Designing an antibody against a HicB family antitoxin

A binder for this site had to cope with very different kinds of chemistry at once. The target, a bacterial HicB family antitoxin from a type II toxin-antitoxin system, offered strands and a loop crowded with acidic side chains, another loop with accessible backbone, and a helix mixing hydrophobic and charged residues. Charged and polar groups are costly to strip of water unless they find partners.

The target sequence: MNLIIEIEQEEDGRWIAEVPDIPGALAYGHTREEAIARVKALSLRVIAERMENGEAVPEMNDVFSVTA

The starting antibody Fv: VH: EVQLVESGAEVKKPGASVKVSCKASGYTFTKYRIHWVRQAPGQRLEWMGWIKPKSGEAKYSQKFQDRVTITRDTSASTAYMELSSLRSEDTAIYYCARGLAVWSKDDDPDDDDFRHYWGQGTLVTVSS VL: QSALTQPASVSGSPGQSITISCTGTSSAGGAYYKVSWFQQHPGKAPKLMLYDVSTRASGVSSRFSGSKSGNTASLTISGLQAEDEADYYCSSGLSRDNLVFGGGTKLTVL

Structure prediction before any mutation:
Amino acid sequence: MNLIIEIEQEEDGRWIAEVPDIPGALAYGHTREEAIARVKALSLRVIAERMENGEAVPEMNDVFSVTA
Amino acid sequence: EVQLVESGAEVKKPGASVKVSCKASGYTFTKYRIHWVRQAPGQRLEWMGWIKPKSGEAKYSQKFQDRVTITRDTSASTAYMELSSLRSEDTAIYYCARGLAVWSKDDDPDDDDFRHYWGQGTLVTVSS
Amino acid sequence: QSALTQPASVSGSPGQSITISCTGTSSAGGAYYKVSWFQQHPGKAPKLMLYDVSTRASGVSSRFSGSKSGNTASLTISGLQAEDEADYYCSSGLSRDNLVFGGGTKLTVL
Repeated sequence: MNLIIEIEQEEDGRWIAEVPDIPGALAYGHTREEAIARVKALSLRVIAERMENGEAVPEMNDVFSVTA
Repeated sequence: EVQLVESGAEVKKPGASVKVSCKASGYTFTKYRIHWVRQAPGQRLEWMGWIKPKSGEAKYSQKFQDRVTITRDTSASTAYMELSSLRSEDTAIYYCARGLAVWSKDDDPDDDDFRHYWGQGTLVTVSS
Repeated sequence: QSALTQPASVSGSPGQSITISCTGTSSAGGAYYKVSWFQQHPGKAPKLMLYDVSTRASGVSSRFSGSKSGNTASLTISGLQAEDEADYYCSSGLSRDNLVFGGGTKLTVL
């Protein structure tokens, strides 16, 4: 799984992080690390909801292994 | 107190251009993006674009990008929106706004960085 | 840009509760986690009422609440009052460069 995080410092000094492959996945932070952590958390919540609704989430194909 | 004061109402003919101004006060003009949003009578709000006042970088909605230009004058703390090739469908109230970011629960609602501020709106009427 | 779909109108009597829905199209994603609601009285600029689905903006009455389920966000107004009669818009963003607004819902208090 490889979700790209785009990050930028706004003119007011805040950081904005975005995951383009998940529409609406963006978050602000007072530090670069905070913005990254927040957008990761939002992205995981979106992914979890998609899975619960039976949607395919190919981004997670390599995260879990099912053994027989 | 943060204020955005827009220029007065305009009446235009089809094919003309209009330039609406938005003068900011009460904060450092260059810190925050200015958005332009319009609303035709009985219609939804339409986002037109934004400008970063410090750099002058602007982005436009695809619907408007061929006809809209957003600029600013930092020495006057003023943003401008110019819409060209006007048609009757462009009759609307045009708003400038600071702080139209999408927020999460982790944002501080009392932080000035997250507050919305709107201009009073400028009515542009396009009639033959 | 994807539309956010709202009913054109909703009505209720003073003291009742009403709910306004805001449904995204087939897009999945974070837009439904970060829905804002605006109130607009005639001739006035929109006023932010809720953000992040359910967080009330400063000074907004607790009669206004928000929720989401799947790709549908909801604004609920309890204890309807005459001043609640206005247009209501949901909003979200697909990216930092793309803001979208719903079509708006006219609330009538009868």

All structures and binding outcomes here came from computational prediction, and none was measured. Binder residues are marked HC (heavy chain) or LC (light chain), numbered sequentially along each chain, and unmarked residues belong to the target. Each variant was compared with the parent sequence, the best design up to that point.

The first variant had tyrosine in place of LC Arg96, a CDR-L3 residue that formed salt bridges with Glu6, Glu8 and Glu18 and lay against Ile16. It underperformed in silico, and no reliable bound structure emerged. A neutral ring probably could not stand in for a positive charge amid these carboxylates.

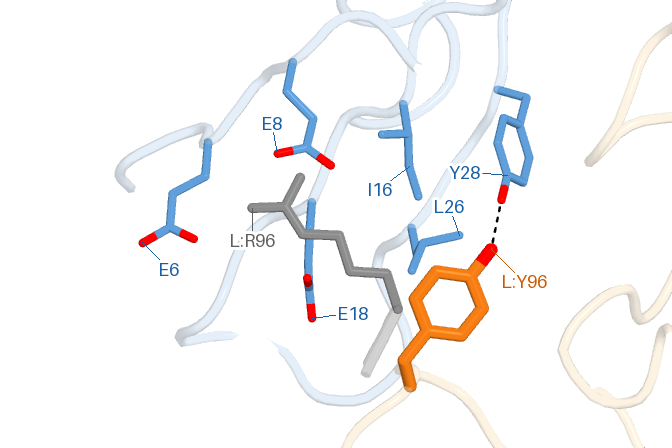
Tyrosine in place of LC Arg96 near Glu6, Glu8, Ile16 and Glu18, with the old side chain gray, the new one orange and target residues blue. Throughout, dashed lines are the polar contacts of just the one model drawn; only those that persist from model to model count as bonds in the text.

Another variant combined tryptophan in place of LC Arg96, histidine in place of LC Leu94 and arginine in place of HC Tyr32. LC Leu94 had a backbone hydrogen bond with Gly24, and HC Tyr32, in CDR-H1, rested on Asp12. The set was expected to hurt badly, and its placement was uncertain. Losing the arginine's salt bridges was a plausible cause, though the other replacements could have contributed.

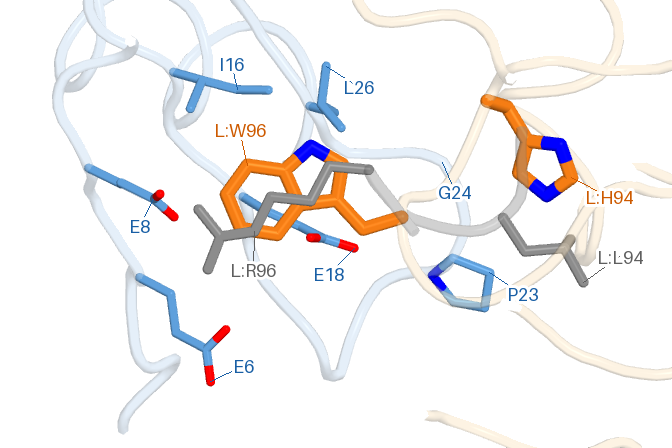
Tryptophan in place of LC Arg96 and histidine in place of LC Leu94, with Glu6, Glu8, Glu18 and Gly24.

Next came asparagine in place of LC Leu94 and threonine in place of LC Ser95, which only grazed Glu18 and Leu26. This pair underperformed in silico and gave no dependable model of the complex. Both replacements can alter backbone preferences, so the loop may have presented itself less well to Gly24.

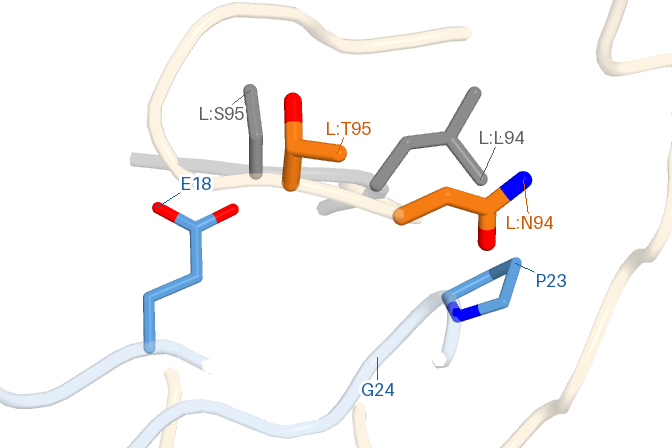
Asparagine in place of LC Leu94 and threonine in place of LC Ser95, near Glu18, Pro23 and Gly24.

Serine in place of LC Tyr33 was tried with proline in place of HC Arg33 and methionine in place of LC Ser95. The CDR-L1 tyrosine lay along the helix at Leu42, Arg45, Val46 and Glu49, hydrogen bonding to Glu49 and the Arg45 backbone, while HC Arg33 paired with Glu10. The combination was expected to hurt. Its binding mode was unresolved, but serine was presumably too small to cover the helix as the ring had.

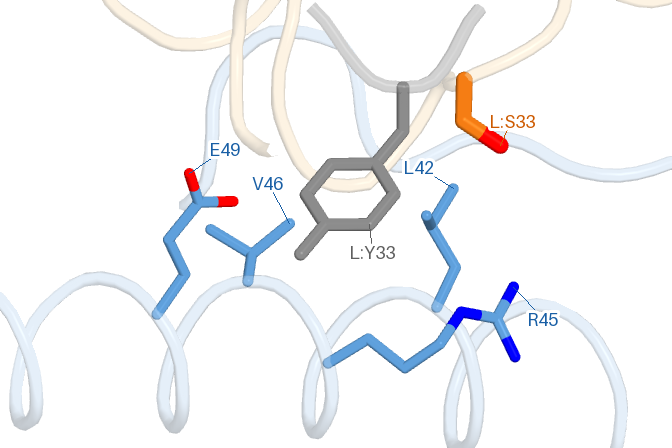
Serine in place of LC Tyr33, laid onto the parent's pose beside Leu42, Arg45, Val46 and Glu49.

Aspartate in place of the same LC Tyr33 accompanied arginine in place of HC Ser55, a CDR-H2 residue with a backbone hydrogen bond to Glu11. In silico, the variant underperformed by a wide margin and could not be placed with confidence. A carboxylate would likely suit neither hydrophobic Val46 nor acidic Glu49, although the arginine's share was unknown.

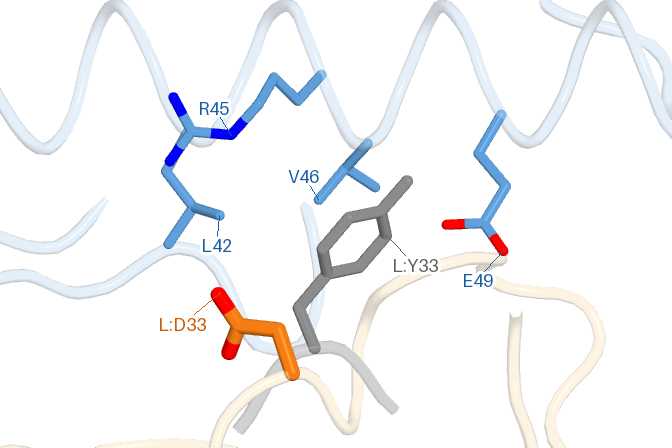
Aspartate in place of LC Tyr33, with Leu42, Arg45, Val46 and Glu49.

Lysine in place of LC Leu94, the backbone partner of Gly24, was then tested alone. It was expected to hurt, and the complex was again poorly defined. Lysine could make the same backbone bond in principle, so the trouble may have been a charge beside the nonpolar Pro23 and Gly24.

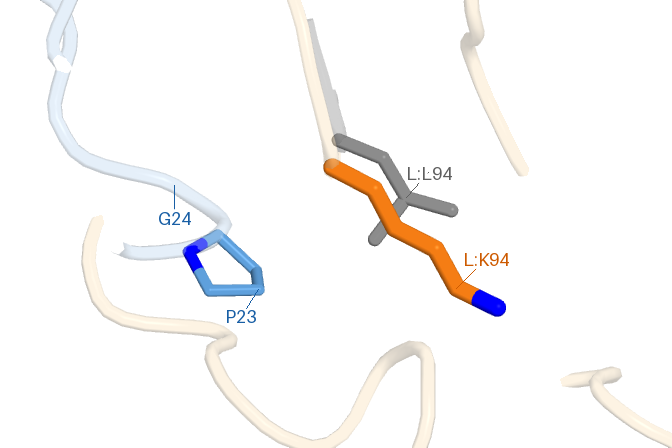
Lysine in place of LC Leu94, beside Pro23 and Gly24.

The following variant had tyrosine in place of HC Asp106 and asparagine in place of LC Lys34. The CDR-H3 aspartate formed a salt bridge with Arg38, and the lysine brushed Leu26, Ala27 and Leu42. It outperformed in silico and became the parent sequence. HC Tyr106 packed against Arg38 and Leu42 and hydrogen bonded to Arg45, while LC Asn34 had no lasting contact. LC Tyr33 lost its Leu42 contact and its bond to Glu49, and LC Gly30 its bond with Pro23. Broader coverage of the helix may have outweighed these losses, but removing the lysine could also have mattered.

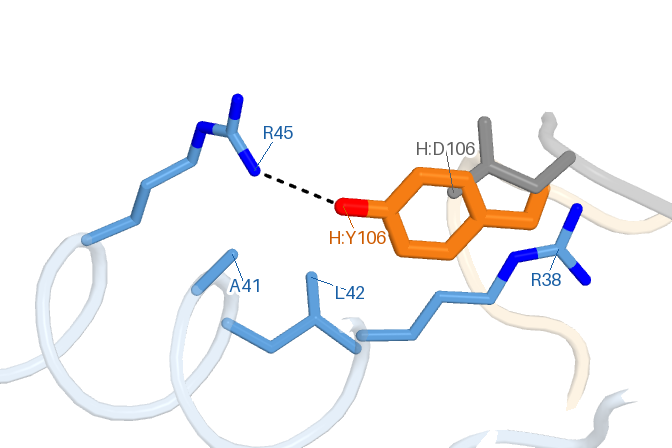
Tyrosine in place of HC Asp106, with Arg38, Ala41, Leu42 and Arg45.

Aspartate in place of LC Ser95 changed a residue at the fringe of Glu18 and Leu26. This replacement was expected to hurt. The new carboxylate sat close to Glu18, which suggested repulsion between like charges.

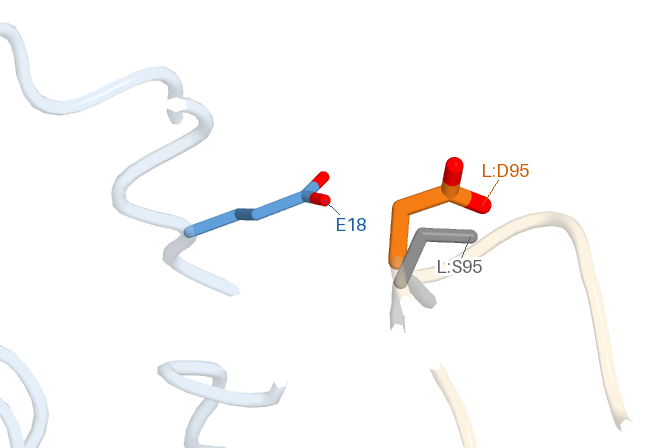
Aspartate in place of LC Ser95, near Glu18.

Arginine in place of LC Tyr33, which now rested on Val46 and Glu49, was paired with methionine in place of HC Pro53, which scarcely reached Glu11. The variant underperformed in silico. Yet the arginine kept the Val46 contact and formed a salt bridge with Glu49, and the methionine made a backbone hydrogen bond to Glu11. These contacts did not explain the result; losing the flat ring or the proline's rigidity may have cost more.

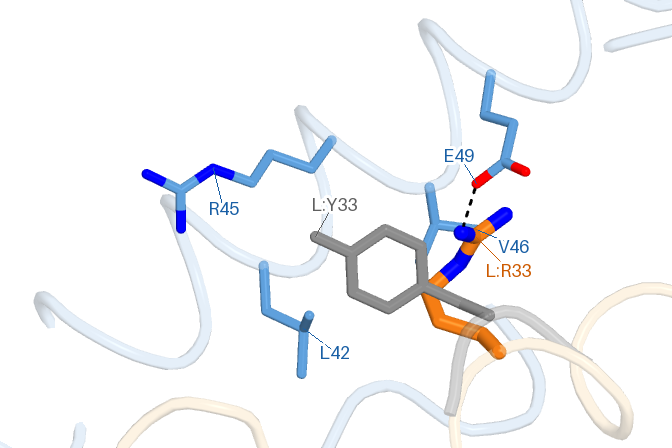
Arginine in place of LC Tyr33, with Leu42, Arg45, Val46 and Glu49.

With methionine in place of LC Leu94, the residue bonded to Gly24 was varied again. Predicted binding was essentially unchanged, and the parent sequence stayed. Methionine kept the backbone bond and added packing on Pro23. Alongside the histidine, asparagine and lysine variants, this suggested a preference for a nonpolar side chain.

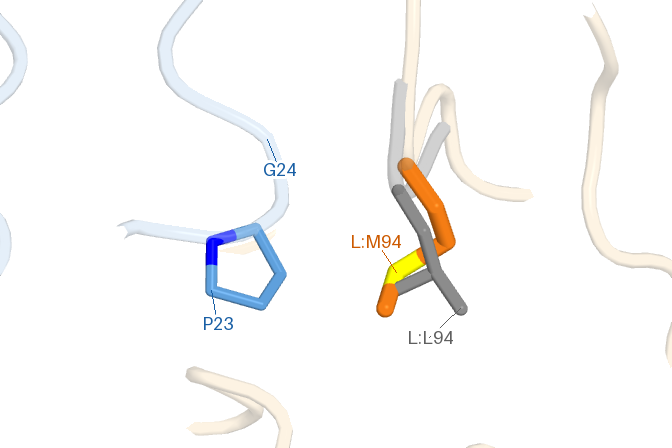
Methionine in place of LC Leu94, beside Pro23 and Gly24.

One variant exchanged aromatic residues: phenylalanine in place of HC Tyr106, histidine in place of HC Tyr32 and tyrosine in place of HC Phe114. The old residues touched the helix, Asp12 and Tyr28, respectively. Together the replacements were expected to hurt. HC Phe106 kept its packing but lacked the bond to Arg45, HC His32 hardly met Asp12, and HC Tyr114 lay on Arg14 and Tyr28. Hydrogen bonds from CDR-H2 to Glu11 also disappeared, so the likely cost was spread over several polar contacts.

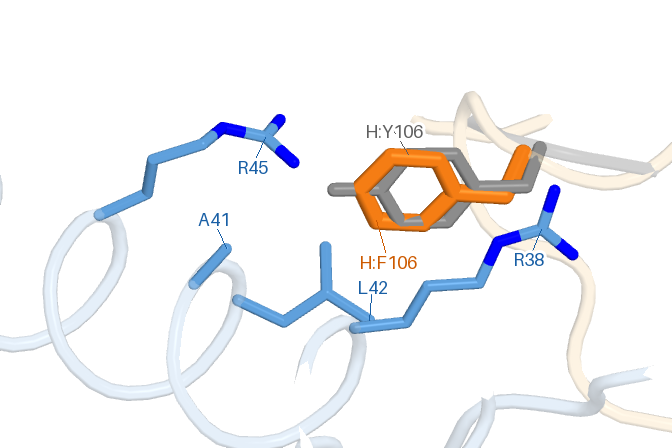
Phenylalanine in place of HC Tyr106, with Arg38, Ala41, Leu42 and Arg45.

Alanine in place of HC Ser55 altered a residue now bonded to Glu11 through both backbone and side chain. The variant performed about as well as its parent in silico and was not kept. Only the backbone bond remained, implying that the hydroxyl added little.

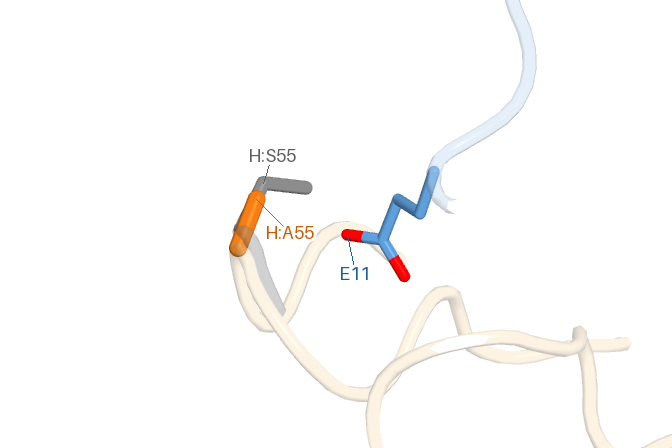
Alanine in place of HC Ser55, next to Glu11.

Glycine in place of HC Arg33, tryptophan in place of HC Asp107 and methionine in place of LC Ala31 came together. The arginine paired with Glu10, the aspartate skimmed Tyr28, and the alanine packed on Pro23. The set was expected neither to help nor to hurt, and the parent was retained. None of the new residues made firm contact, but the antibody shifted, giving up contacts at Glu11 and Asp12 and gaining others at Pro23, Tyr28 and Leu42. That trade may have offset the missing salt bridge.

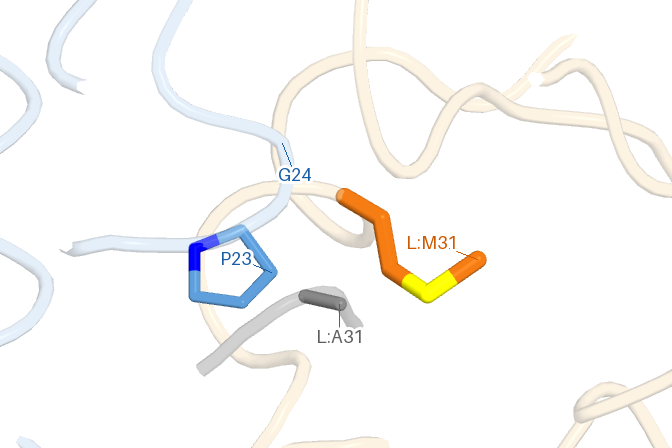
Methionine in place of LC Ala31, near Pro23 and Gly24.

Valine in place of LC Arg96 and tyrosine in place of HC Arg33 changed residues paired with the strand glutamates, and asparagine in place of LC Gly93 changed one just touching Gly24. This variant underperformed severely in silico, with no trustworthy bound arrangement. As in the other variants lacking LC Arg96, the acidic cluster was probably left short of a partner.

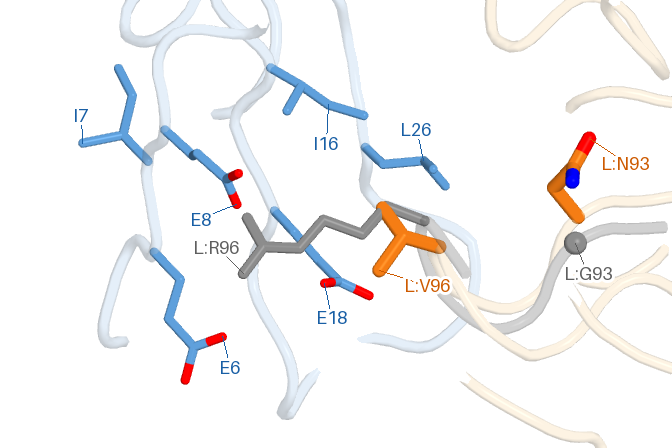
Valine in place of LC Arg96 and asparagine in place of LC Gly93, with Glu6, Glu8, Glu18 and Leu26.

Alanine in place of LC Gly93, at the edge of Gly24, was tried by itself. It was expected to help, and this variant became the parent sequence. The alanine only lightly touched Gly24 and Leu26, but LC Gly30 regained its bond with Pro23 and LC Tyr33 its packing on Leu42, while HC Ser55 let go of Glu11. The methyl group may have acted indirectly, by stiffening CDR-L3.

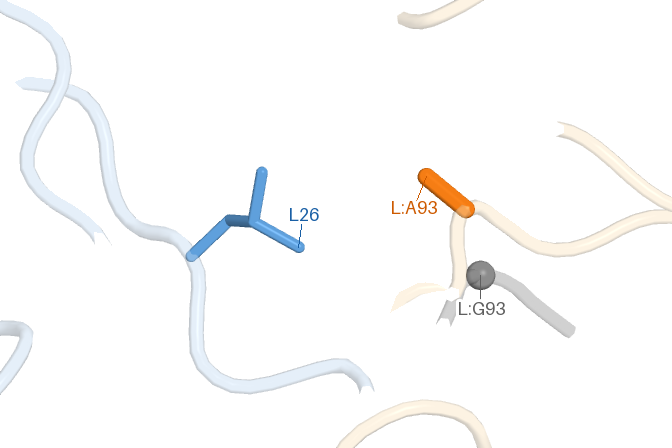
Alanine in place of LC Gly93, near Leu26.

Leucine in place of HC Ala101, leucine in place of HC Phe114 and alanine in place of LC Gly30 were then combined. In this parent, HC Ala101 had no persistent contact, HC Phe114 lay on Arg14, and LC Gly30 bonded with the Pro23 backbone. The variant outperformed in silico and was kept. HC Leu101 and its neighbor HC Val102 packed on Tyr28, and HC Leu114 held the Arg14 contact. LC Ala30 kept the backbone bond and added packing on Gly24 and Ala25. Closer nonpolar fit was the likely benefit, though no replacement was tested separately.

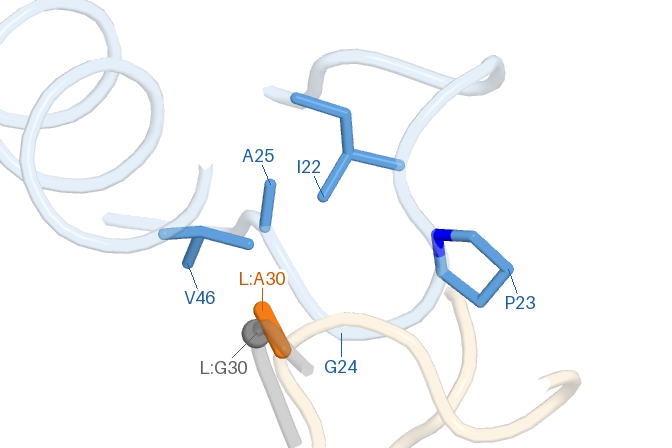
Alanine in place of LC Gly30, with Pro23, Gly24 and Ala25.

That variant was the best overall, carrying HC Leu101, Tyr106 and Leu114 and LC Ala30, Asn34 and Ala93. It far outperformed the starting design in silico, with moderate confidence in its modelled interface. In that model LC Asn34 hydrogen bonded to the Gly24 backbone, and HC Tyr106 was no longer among the main contacts.

The final sequence: VH: EVQLVESGAEVKKPGASVKVSCKASGYTFTKYRIHWVRQAPGQRLEWMGWIKPKSGEAKYSQKFQDRVTITRDTSASTAYMELSSLRSEDTAIYYCARGLLVWSKYDDPDDDDLRHYWGQGTLVTVSS VL: QSALTQPASVSGSPGQSITISCTGTSSAGAAYYNVSWFQQHPGKAPKLMLYDVSTRASGVSSRFSGSKSGNTASLTISGLQAEDEADYYCSSALSRDNLVFGGGTKLTVL

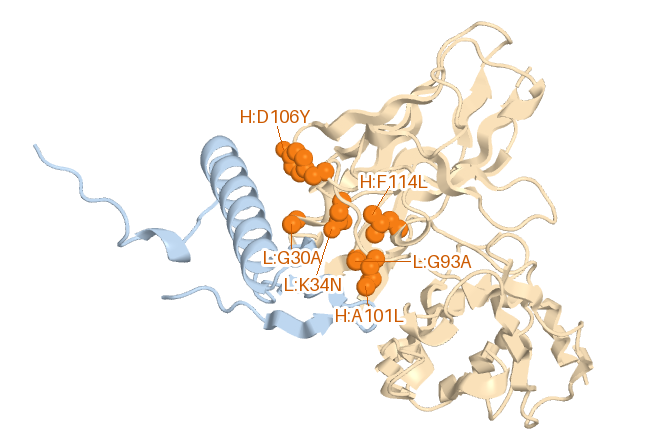
The final complex, with the target pale blue, the binder pale orange and side chains that differ from the start as orange spheres.

The predictions favored arginine at LC 96, facing Glu6, Glu8 and Glu18, and tyrosine at LC 33, against the helix, although the latter was never replaced alone. HC Arg33, HC Lys52 and LC Lys68 supplied further positive charge to target glutamates, while CDR-H1 and CDR-H2 held Asp12 and Glu11. Around Pro23 and Gly24, the models favored backbone hydrogen bonds backed by nonpolar side chains: alanine at LC 30 and 93, and leucine or methionine at LC 94. Aliphatic CDR-H3 residues appeared to suit Leu26 and Tyr28. The predictions argued against neutral residues at LC 96, an acid beside Glu18, polar or charged residues at LC 94, and giving up the ring at LC 33.